User: The target is a GNAT family acetyltransferase from Actinomycetes.

Target sequence: MEVDMDAVNTSRLSLRPVQLTDLEELYALSRMPEVNLFNPSGPDRSIDEARERLEDWLRDWETDGIGYCTARMLESDAYVGYVGLAARTFRDERVLNLAYRIRPEFQGSGLVTEACRALIEAARPRWSGHRIRVLTKQDNTPSIAVATRLGFTHAPDLDDTPDPGDINLFLDL

Starting minibinder: MTYKEQMKKLYKEFEEQLKELREEKDKLTEEEYDEKFKAIIAFYDKGAEVIQELKEYEEKQEKQ

Computed backbone of the complex, before any changes:
Amino acid sequence: MEVDMDAVNTSRLSLRPVQLTDLEELYALSRMPEVNLFNPSGPDRSIDEARERLEDWLRDWETDGIGYCTARMLESDAYVGYVGLAARTFRDERVLNLAYRIRPEFQGSGLVTEACRALIEAARPRWSGHRIRVLTKQDNTPSIAVATRLGFTHAPDLDDTPDPGDINLFLDL
Amino acid sequence: MTYKEQMKKLYKEFEEQLKELREEKDKLTEEEYDEKFKAIIAFYDKGAEVIQELKEYEEKQEKQ
């Protein structure tokens, strides 16, 4: 069965392309201290900054047919956060960057891995032959654990790239 | 009460206030909506800061 990128469900989650109607939840998510632990840029400084970021994410969908999804619990419709694959250029290679942020109450239950696995499989028909990239800090143990469970491989020759403490992990599609 | 439970409770308050605001949106100008949302997010931000400060304080006490 072919999975439509704009209508992905997992056993527990609804994953839909981000929409402007998600703005308030997205902004509140960006304000959580834990969400910014490994984010040197800090939270969105205003709702206008959140809107600009969300509009850029909408443009990703228009341009590439892939991007960030809003994650909600299927049963309750509770806002979980965002998870996505965004097409970017890395050293002249077109890759999919995997990124996500979820509310603290949903962490530690395998929801990120569940969401990422579904989105990766949904992307495979159009993006076969490309790689998915995770860029994270070397001490971001939860992010590394997710990537490892998904089958990503650490590229040690790219350590400290682009910045000190960064590591890069890749998964072939 | 754990960090996750505290954040869940705070977020539930945020959700309820946002739901109420969205239900009255058709009666508000865009400026009125934005001002009411700013008030909601200000209380959310303060609650999250307090919860994070308590978590960090407790972590420092455990290391001593």
């Amino acid at each position: 069965m072919e999975v439509d990128m704009d209508a992905v469900n997992t056993s527990r989650l609804s994953l839909r392309p981000v929409q402007l109607t998600d703005l308030e939840e997205l902004y509140a998510l960006s304000r959580m201290p834990e969400v910014n632990l490994f984010n040197p840029s800090g939270p969105d400084r205003s709702i206008d900054e959140a809107r600009e970021r969300l509009e850029d994410w909408l443009r990703d969908w228009e341009t590439d047919g892939i991007g960030y999804c809003t994650a909600r619990m299927l049963e309750s419709d509770a806002y979980v956060g965002y998870v996505g694959l965004a097409a970017r250029t890395f050293r002249d290679e077109r890759v999919l960057n995997l990124a996500y942020r979820i509310r603290p109450e949903f962490q530690g239950s395998g929801l990120v891995t569940e969401a990422c696995r579904a989105l990766i499989e949904a992307a495979r028909p159009r993006w076969s032959g490309h790689r998915i990239r995770v860029l994270t800090k070397q001490d971001n143990t939860p992010s590394i654990a997710v990537a490892t469970r998904l089958g990503f491989t650490h590229a040690p020759d790219l350590d400290d790239t682009p910045d000190p403490g960064d590591i890069n992990l890749f998964l072939d599609l | 009460m754990t960090y996750k439970e505290q954040m869940k409770k705070l977020y539930k308050e945020f959700e309820e206030q946002l739901k109420e605001l969205r239900e009255e949106k058709d009666k508000l100008t865009e400026e009125e909506y934005d001002e009411k949302f700013k008030a909601i997010i200000a209380f959310y931000d303060k609650g999250a800061e307090v919860i994070q400060e308590l978590k960090e304080y407790e972590e420092k006490q455990e290391k001593q």

Expert: Every structure and change in binding described here is predicted rather than measured.

User: The first step is D45N in the binder. Does binding go up, go down or stay flat?

Expert: Down, and far down, in the prediction. D45, on the binder's second helix, lies against target R31 and forms a salt bridge with it. Asparagine is similar in size but uncharged, and the variant has no reliable placement on the target. This suggests that the charge pairing matters, and D45 stays.

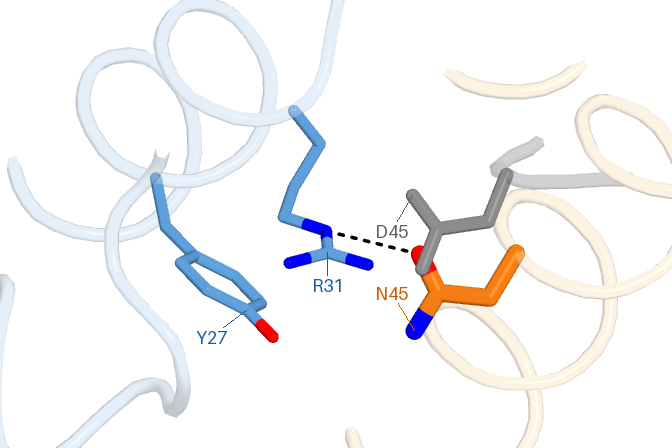
D45N is shown near target Y27 and R31, with the old side chain in gray, the new one in orange and target residues in blue. Each close-up shows one of several predicted models, with close polar atoms joined by dashes; the discussion ignores those that don't recur across predictions.

User: How does Y11W change binding?

Expert: It greatly boosts predicted binding. Y11, on the binder's first helix, rests against target M32 and R103. Tryptophan keeps those contacts and also reaches target E25, A28 and Y79, while binder Y44 gains a hydrogen bond to the backbone of target A28. The larger ring system probably fills this part of the surface more completely. This becomes the best design so far, and W11 carries forward.

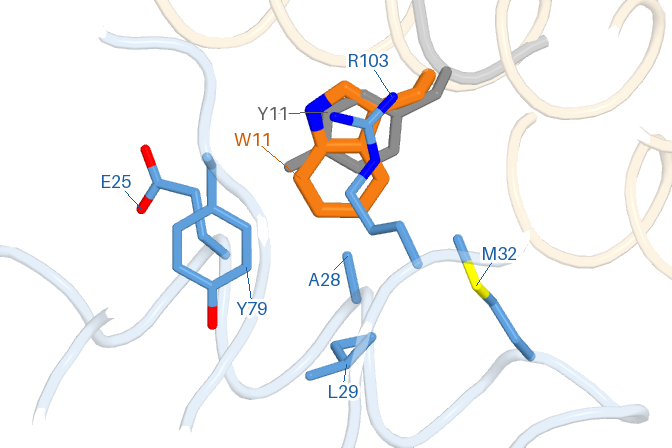
Y11W is shown among target E25, A28, L29, M32, Y79 and R103.

User: What is the verdict on E15D+F37A?

Expert: Strongly detrimental, as modelled. F37, on the binder's second helix, sits against target E24, Y27 and I47, whereas alanine only grazes E24. Binder E15 just brushes target Y79, and its replacement puts a negative charge near target E25. Elsewhere, binder F14 gains contact with target E24 and E25, but binder R22 nears the like-charged target R72, and binder Y3 and K4 lose packing around target P104. Lost packing and repulsion could both contribute, and neither mutation is kept.

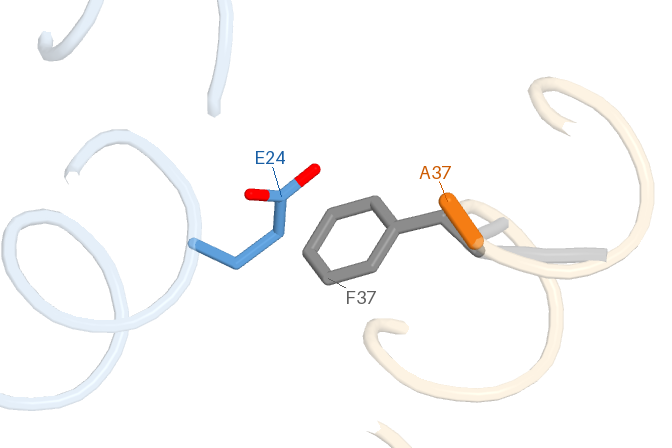
F37A is shown beside target E24, with the old binder superimposed on the new pose.

User: How does F14K+L18K alter the interaction with the target?

Expert: The predicted interaction is sharply diminished. On the binder's first helix, F14 covers target A28 and L18 leans on target E24. With lysine at both positions, no convincing complex emerges. Positive charges might seem to suit the acidic residues nearby, but they apparently cannot replace the hydrophobic packing at one or both sites. The pair is dropped.

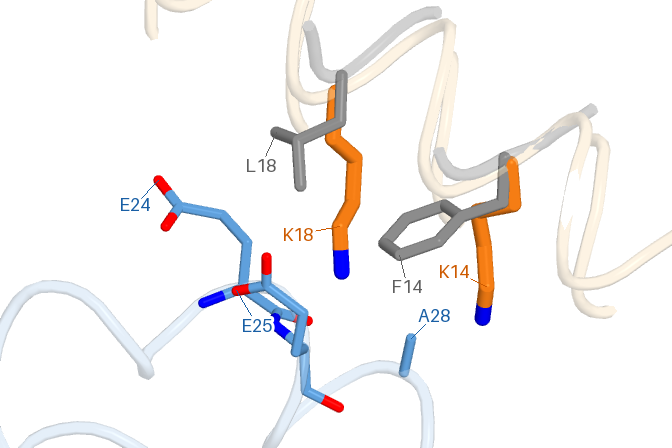
F14K+L18K is shown near target E24, E25 and A28, with the variant overlaid on the earlier design's pose.

User: Rank R22N+I41Q against the best design so far. Which binds more strongly?

Expert: The best design so far, by a wide predicted margin. Binder R22 forms salt bridges with target E24 and E25 and a hydrogen bond to the backbone of target T21. The shorter, neutral asparagine makes no lasting contact. Binder I41 touches target Y27 and A28, while glutamine retains only Y27. Binder Y33 and Y44 also lose their hydrogen bonds to the target, and binder E15 ends up near the like-charged target E25. The cost cannot be assigned to either mutation alone.

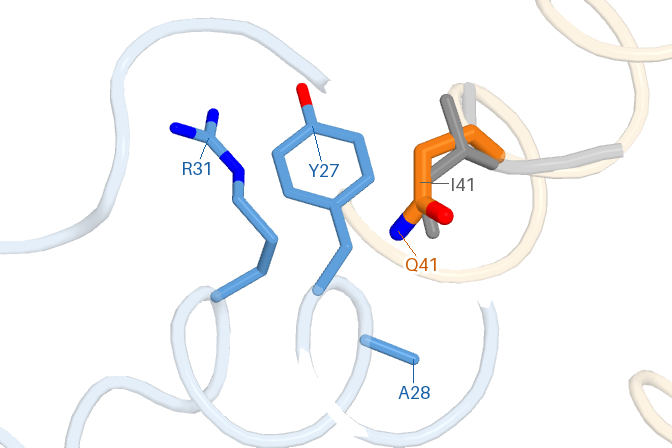
I41Q is shown with target Y27, A28 and R31.

User: If the best design so far acquires R22N+I41Y instead, which way does binding move?

Expert: Steeply downward, according to the prediction. The variant has no dependable pose from which to read new contacts. It again gives up the arginine that pairs with target E24 and E25, and tyrosine may be too bulky for the isoleucine's place against target Y27 and A28. Since both steps share R22N, neither isolates the effect of binder position 41.

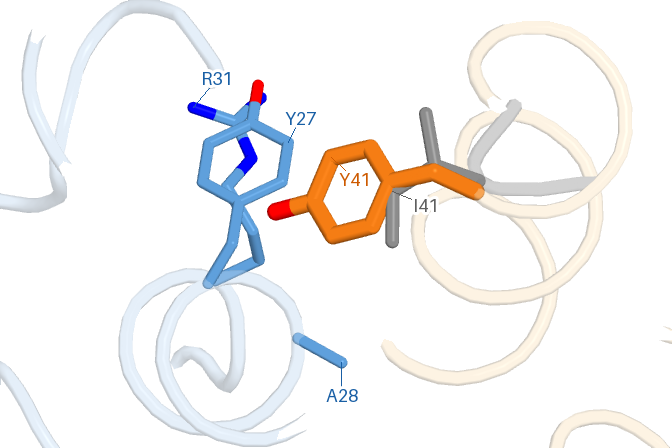
I41Y is shown near target Y27, A28 and R31, with the variant placed on the earlier design's pose.

User: Up, down or flat for W11F+A48K?

Expert: Down by a large computed margin. Before the change, binder W11 nestles among target E25, A28, M32, Y79 and R103, and binder A48 skims target P33. Afterward the binder sits differently, with F11 against target Q138, H154 and I167, and K48 hydrogen bonding to target T141 and the backbone of target D139. A smaller ring, an added long charged side chain, or both may undermine the original arrangement. Neither mutation carries forward.

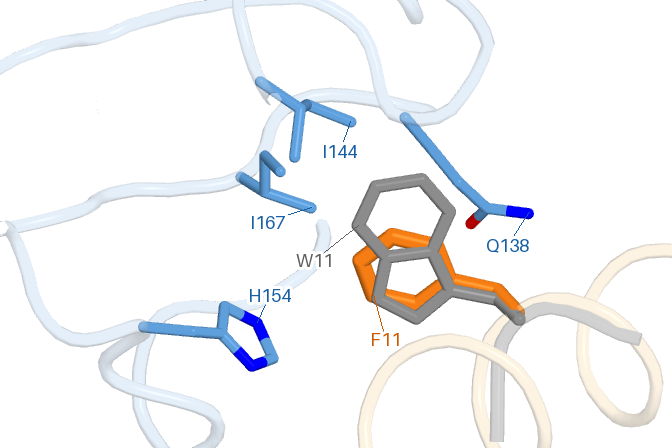
W11F is shown with target Q138, I144, H154 and I167, with the old binder superimposed on the new pose.

User: Briefly, what does I41L do to binding?

Expert: It severely erodes predicted binding. Leucine keeps the isoleucine's contacts with target Y27 and A28 and adds target R31, so the local contacts do not explain the drop. However, binder Y44 loses its hydrogen bond to the backbone of target A28, and binder K4 comes away from target P104. Moving the side chain's branch point may subtly shift how the helices sit. I41 stays.

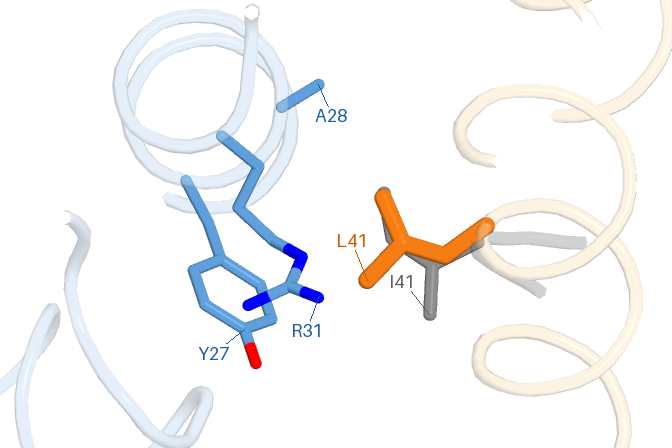
I41L is shown beside target Y27, A28 and R31.

User: And the verdict on Y44F?

Expert: Neutral, with predicted binding about the same. Phenylalanine lacks the hydroxyl that bonds to the backbone of target A28, but its ring still lies against target A28 and M32. The packing therefore seems to matter more than the hydrogen bond, whose loss alone is unlikely to explain the I41L result. The best design so far keeps Y44.

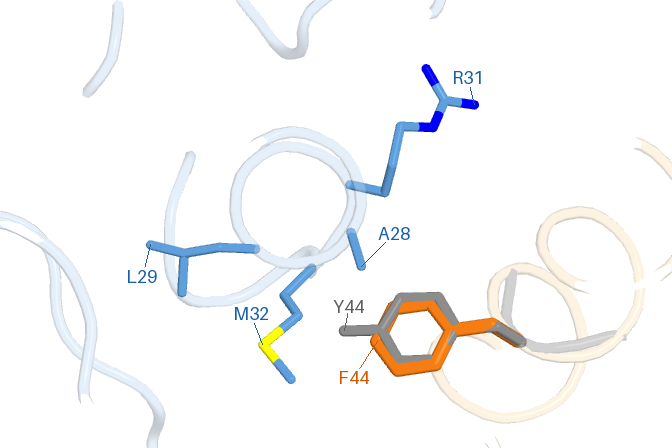
Y44F is shown among target A28, L29, R31 and M32.

User: State how Y3R+R22K alters the interaction.

Expert: It is predicted to be diminished. Binder Y3 hydrogen bonds to target E34 and packs against both it and target P104. Arginine makes a salt bridge with E34 but leaves P104. At binder position 22, lysine holds on to target E24 and the T21 backbone but misses E25, perhaps because it lacks arginine's broad charged group. Binder D45 also loses its packing against target R31. Either mutation could be responsible, and both are set aside.

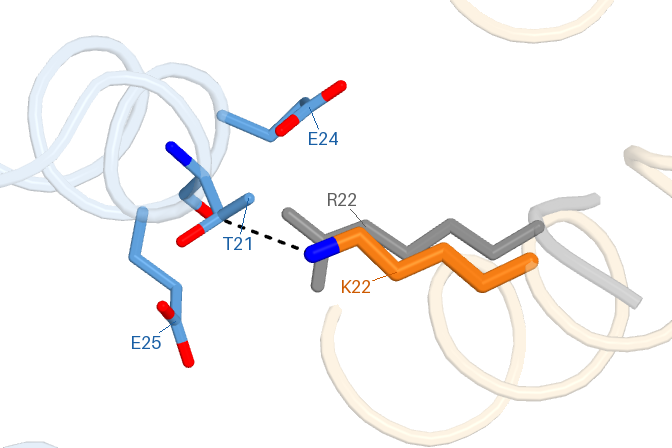
R22K is shown with target T21, E24 and E25.

User: Which binds more strongly, F14M+F37Q or the best design so far?

Expert: The best design so far is expected to bind far more strongly. The mutations remove the binder's rings from target A28 and from the patch formed by target E24, Y27 and I47, and the variant cannot be placed with confidence. Flexible methionine and polar glutamine may be poor substitutes for flat hydrophobic surfaces, though their separate effects are unknown.

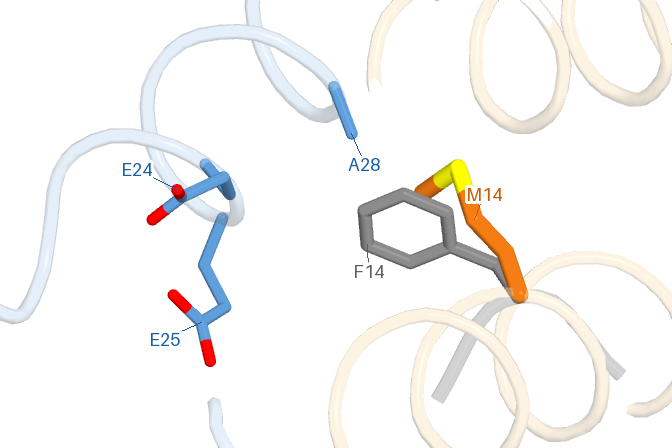
F14M is shown near target E24, E25 and A28, with the variant overlaid on the earlier design's pose.

User: Suppose the best design so far acquires M7Y. Where does binding go?

Expert: Probably nowhere, as the prediction stays about flat. Binder M7 contacts target M32 and P104. Tyrosine does the same and adds target E34, but binder Y3 loses its hydrogen bond to E34 and its contact with P104. The gain and the losses plausibly cancel, and M7 is retained.

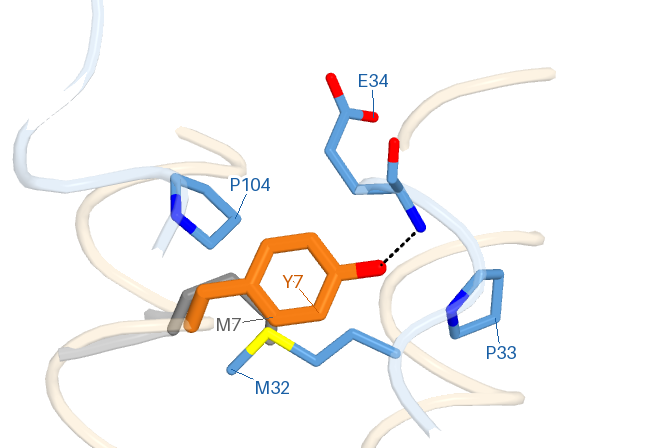
M7Y is shown among target M32, P33, E34 and P104.

User: Does L18Q+Y44K send binding up or down, or leave it flat?

Expert: Far down, in the prediction. Binder L18 lies against target E24 and binder Y44 against target A28 and M32, but the variant finds no credible bound arrangement. Unlike Y44F, Y44K removes the ring, and it would bring a positive charge near target R31. That is a possible cause, although the more polar residue at binder position 18 may also contribute. The pair is not kept.

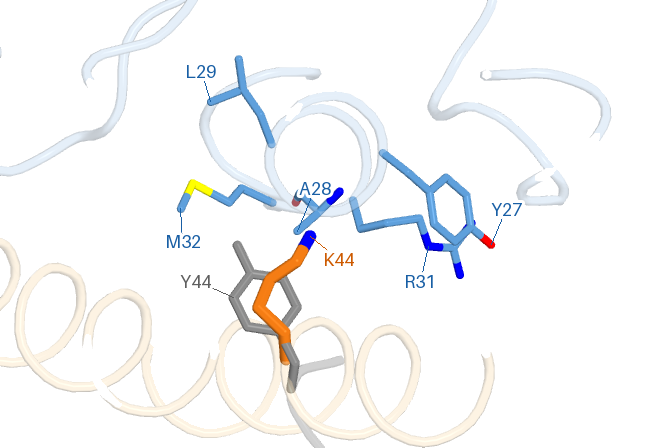
Y44K is shown with target Y27, A28, L29, R31 and M32, with the variant placed on the earlier design's pose.

User: In short, how does W11F+K46Y change binding?

Expert: It heavily erodes modelled binding, leaving the binder's placement uncertain. Binder K46 has no stable contact with the target, whereas W11 spans the surface from target E25 to R103. Suspicion falls on the smaller ring, especially as W11F+A48K also fares badly, but an indirect effect of K46Y cannot be excluded. Both mutations are dropped.

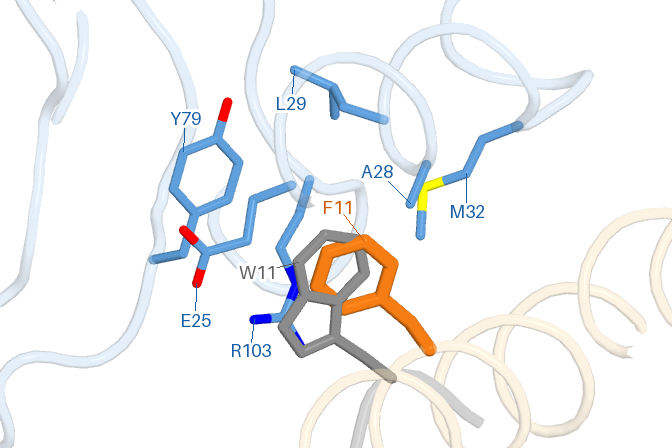
W11F is shown among target E25, A28, L29, M32, Y79 and R103.

User: Verdict on W11K?

Expert: Highly detrimental to predicted binding, with no trustworthy pose. As a single mutation, it ties the loss directly to binder position 11. A slender lysine probably cannot cover target A28, M32 and Y79 as tryptophan does, and its charge may be unwelcome beside target R103. W11 stays.

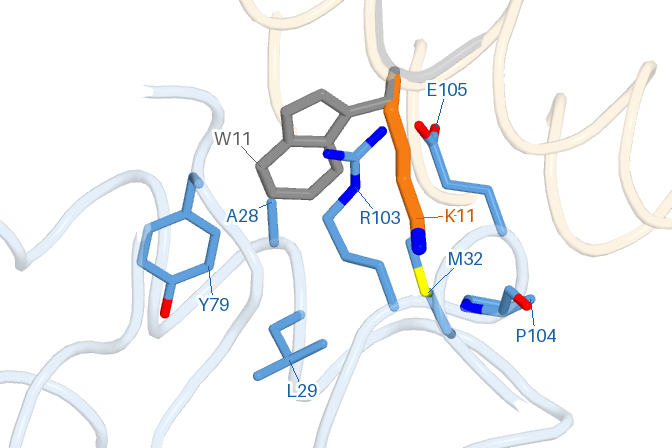
W11K is shown near target A28, L29, M32, Y79, R103, P104 and E105, with the variant overlaid on the earlier design's pose.

User: How does K8S+A48L alter the interaction?

Expert: The predicted interaction is enhanced. Binder K8 rests against target E105, and serine keeps that contact while adding a hydrogen bond to it. Binder A48 hardly reaches target P33, whereas leucine settles against target R31 and M32. In exchange, binder Y44 loses contact with M32, and binder D45 stops packing against R31 but keeps its salt bridge. The gain may come from the hydrogen bond, the added hydrophobic bulk or both. This becomes the best design so far.

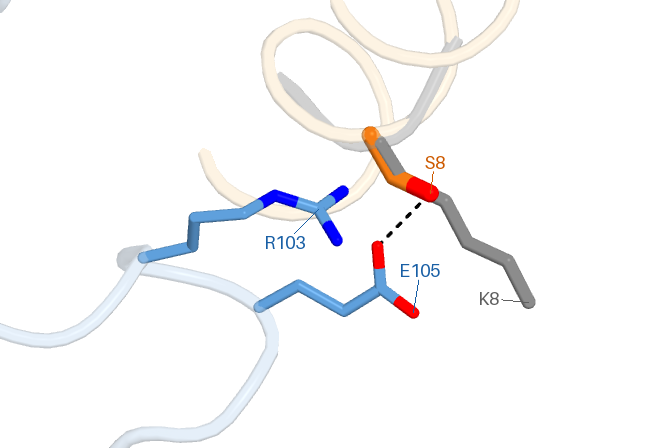
K8S is shown beside target R103 and E105.

User: Which design is best overall?

Expert: The starting binder with K8S+Y11W+A48L. It has a confidently modelled interface and is predicted to bind far better than the start.

Final sequence: MTYKEQMSKLWKEFEEQLKELREEKDKLTEEEYDEKFKAIIAFYDKGLEVIQELKEYEEKQEKQ

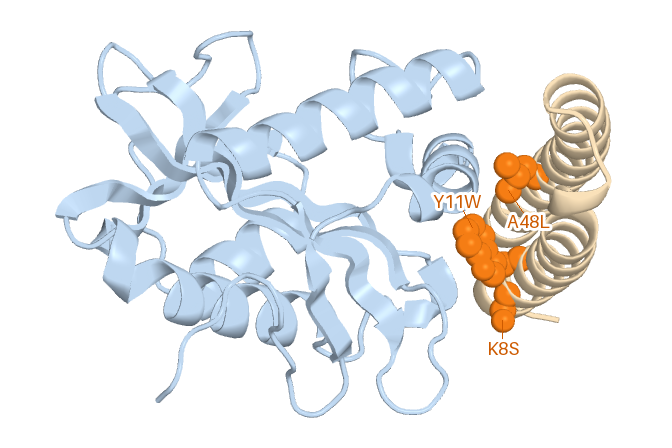
The whole final complex is shown with the target in pale blue, the binder in pale orange and the side chains of K8S+Y11W+A48L as orange spheres.

User: What does this target want from a binder?

Expert: The predictions favor a well-fitted hydrophobic face over target Y27, A28 and M32. The clearest preference is for tryptophan at binder position 11, which also reaches target Y79 and R103. On the binder, position 41 favors isoleucine over leucine, position 44 accepts tyrosine or phenylalanine, and position 7 accepts methionine or tyrosine. Binder F14, L18 and F37 appear worth keeping, and S8 with L48 is favored, though all of that evidence comes from paired mutations.

Around this face, the predictions favor matched polar partners. Binder D45 pairs with target R31, and paired mutations suggest keeping binder R22 against target E24 and E25, and binder Y3 against target E34 and P104. They argue against neutralizing D45, shrinking the ring at position 11, or putting lysine or glutamine in the binder's hydrophobic face. An extra contact is no assurance of better predicted binding, especially when other contacts are lost along the way.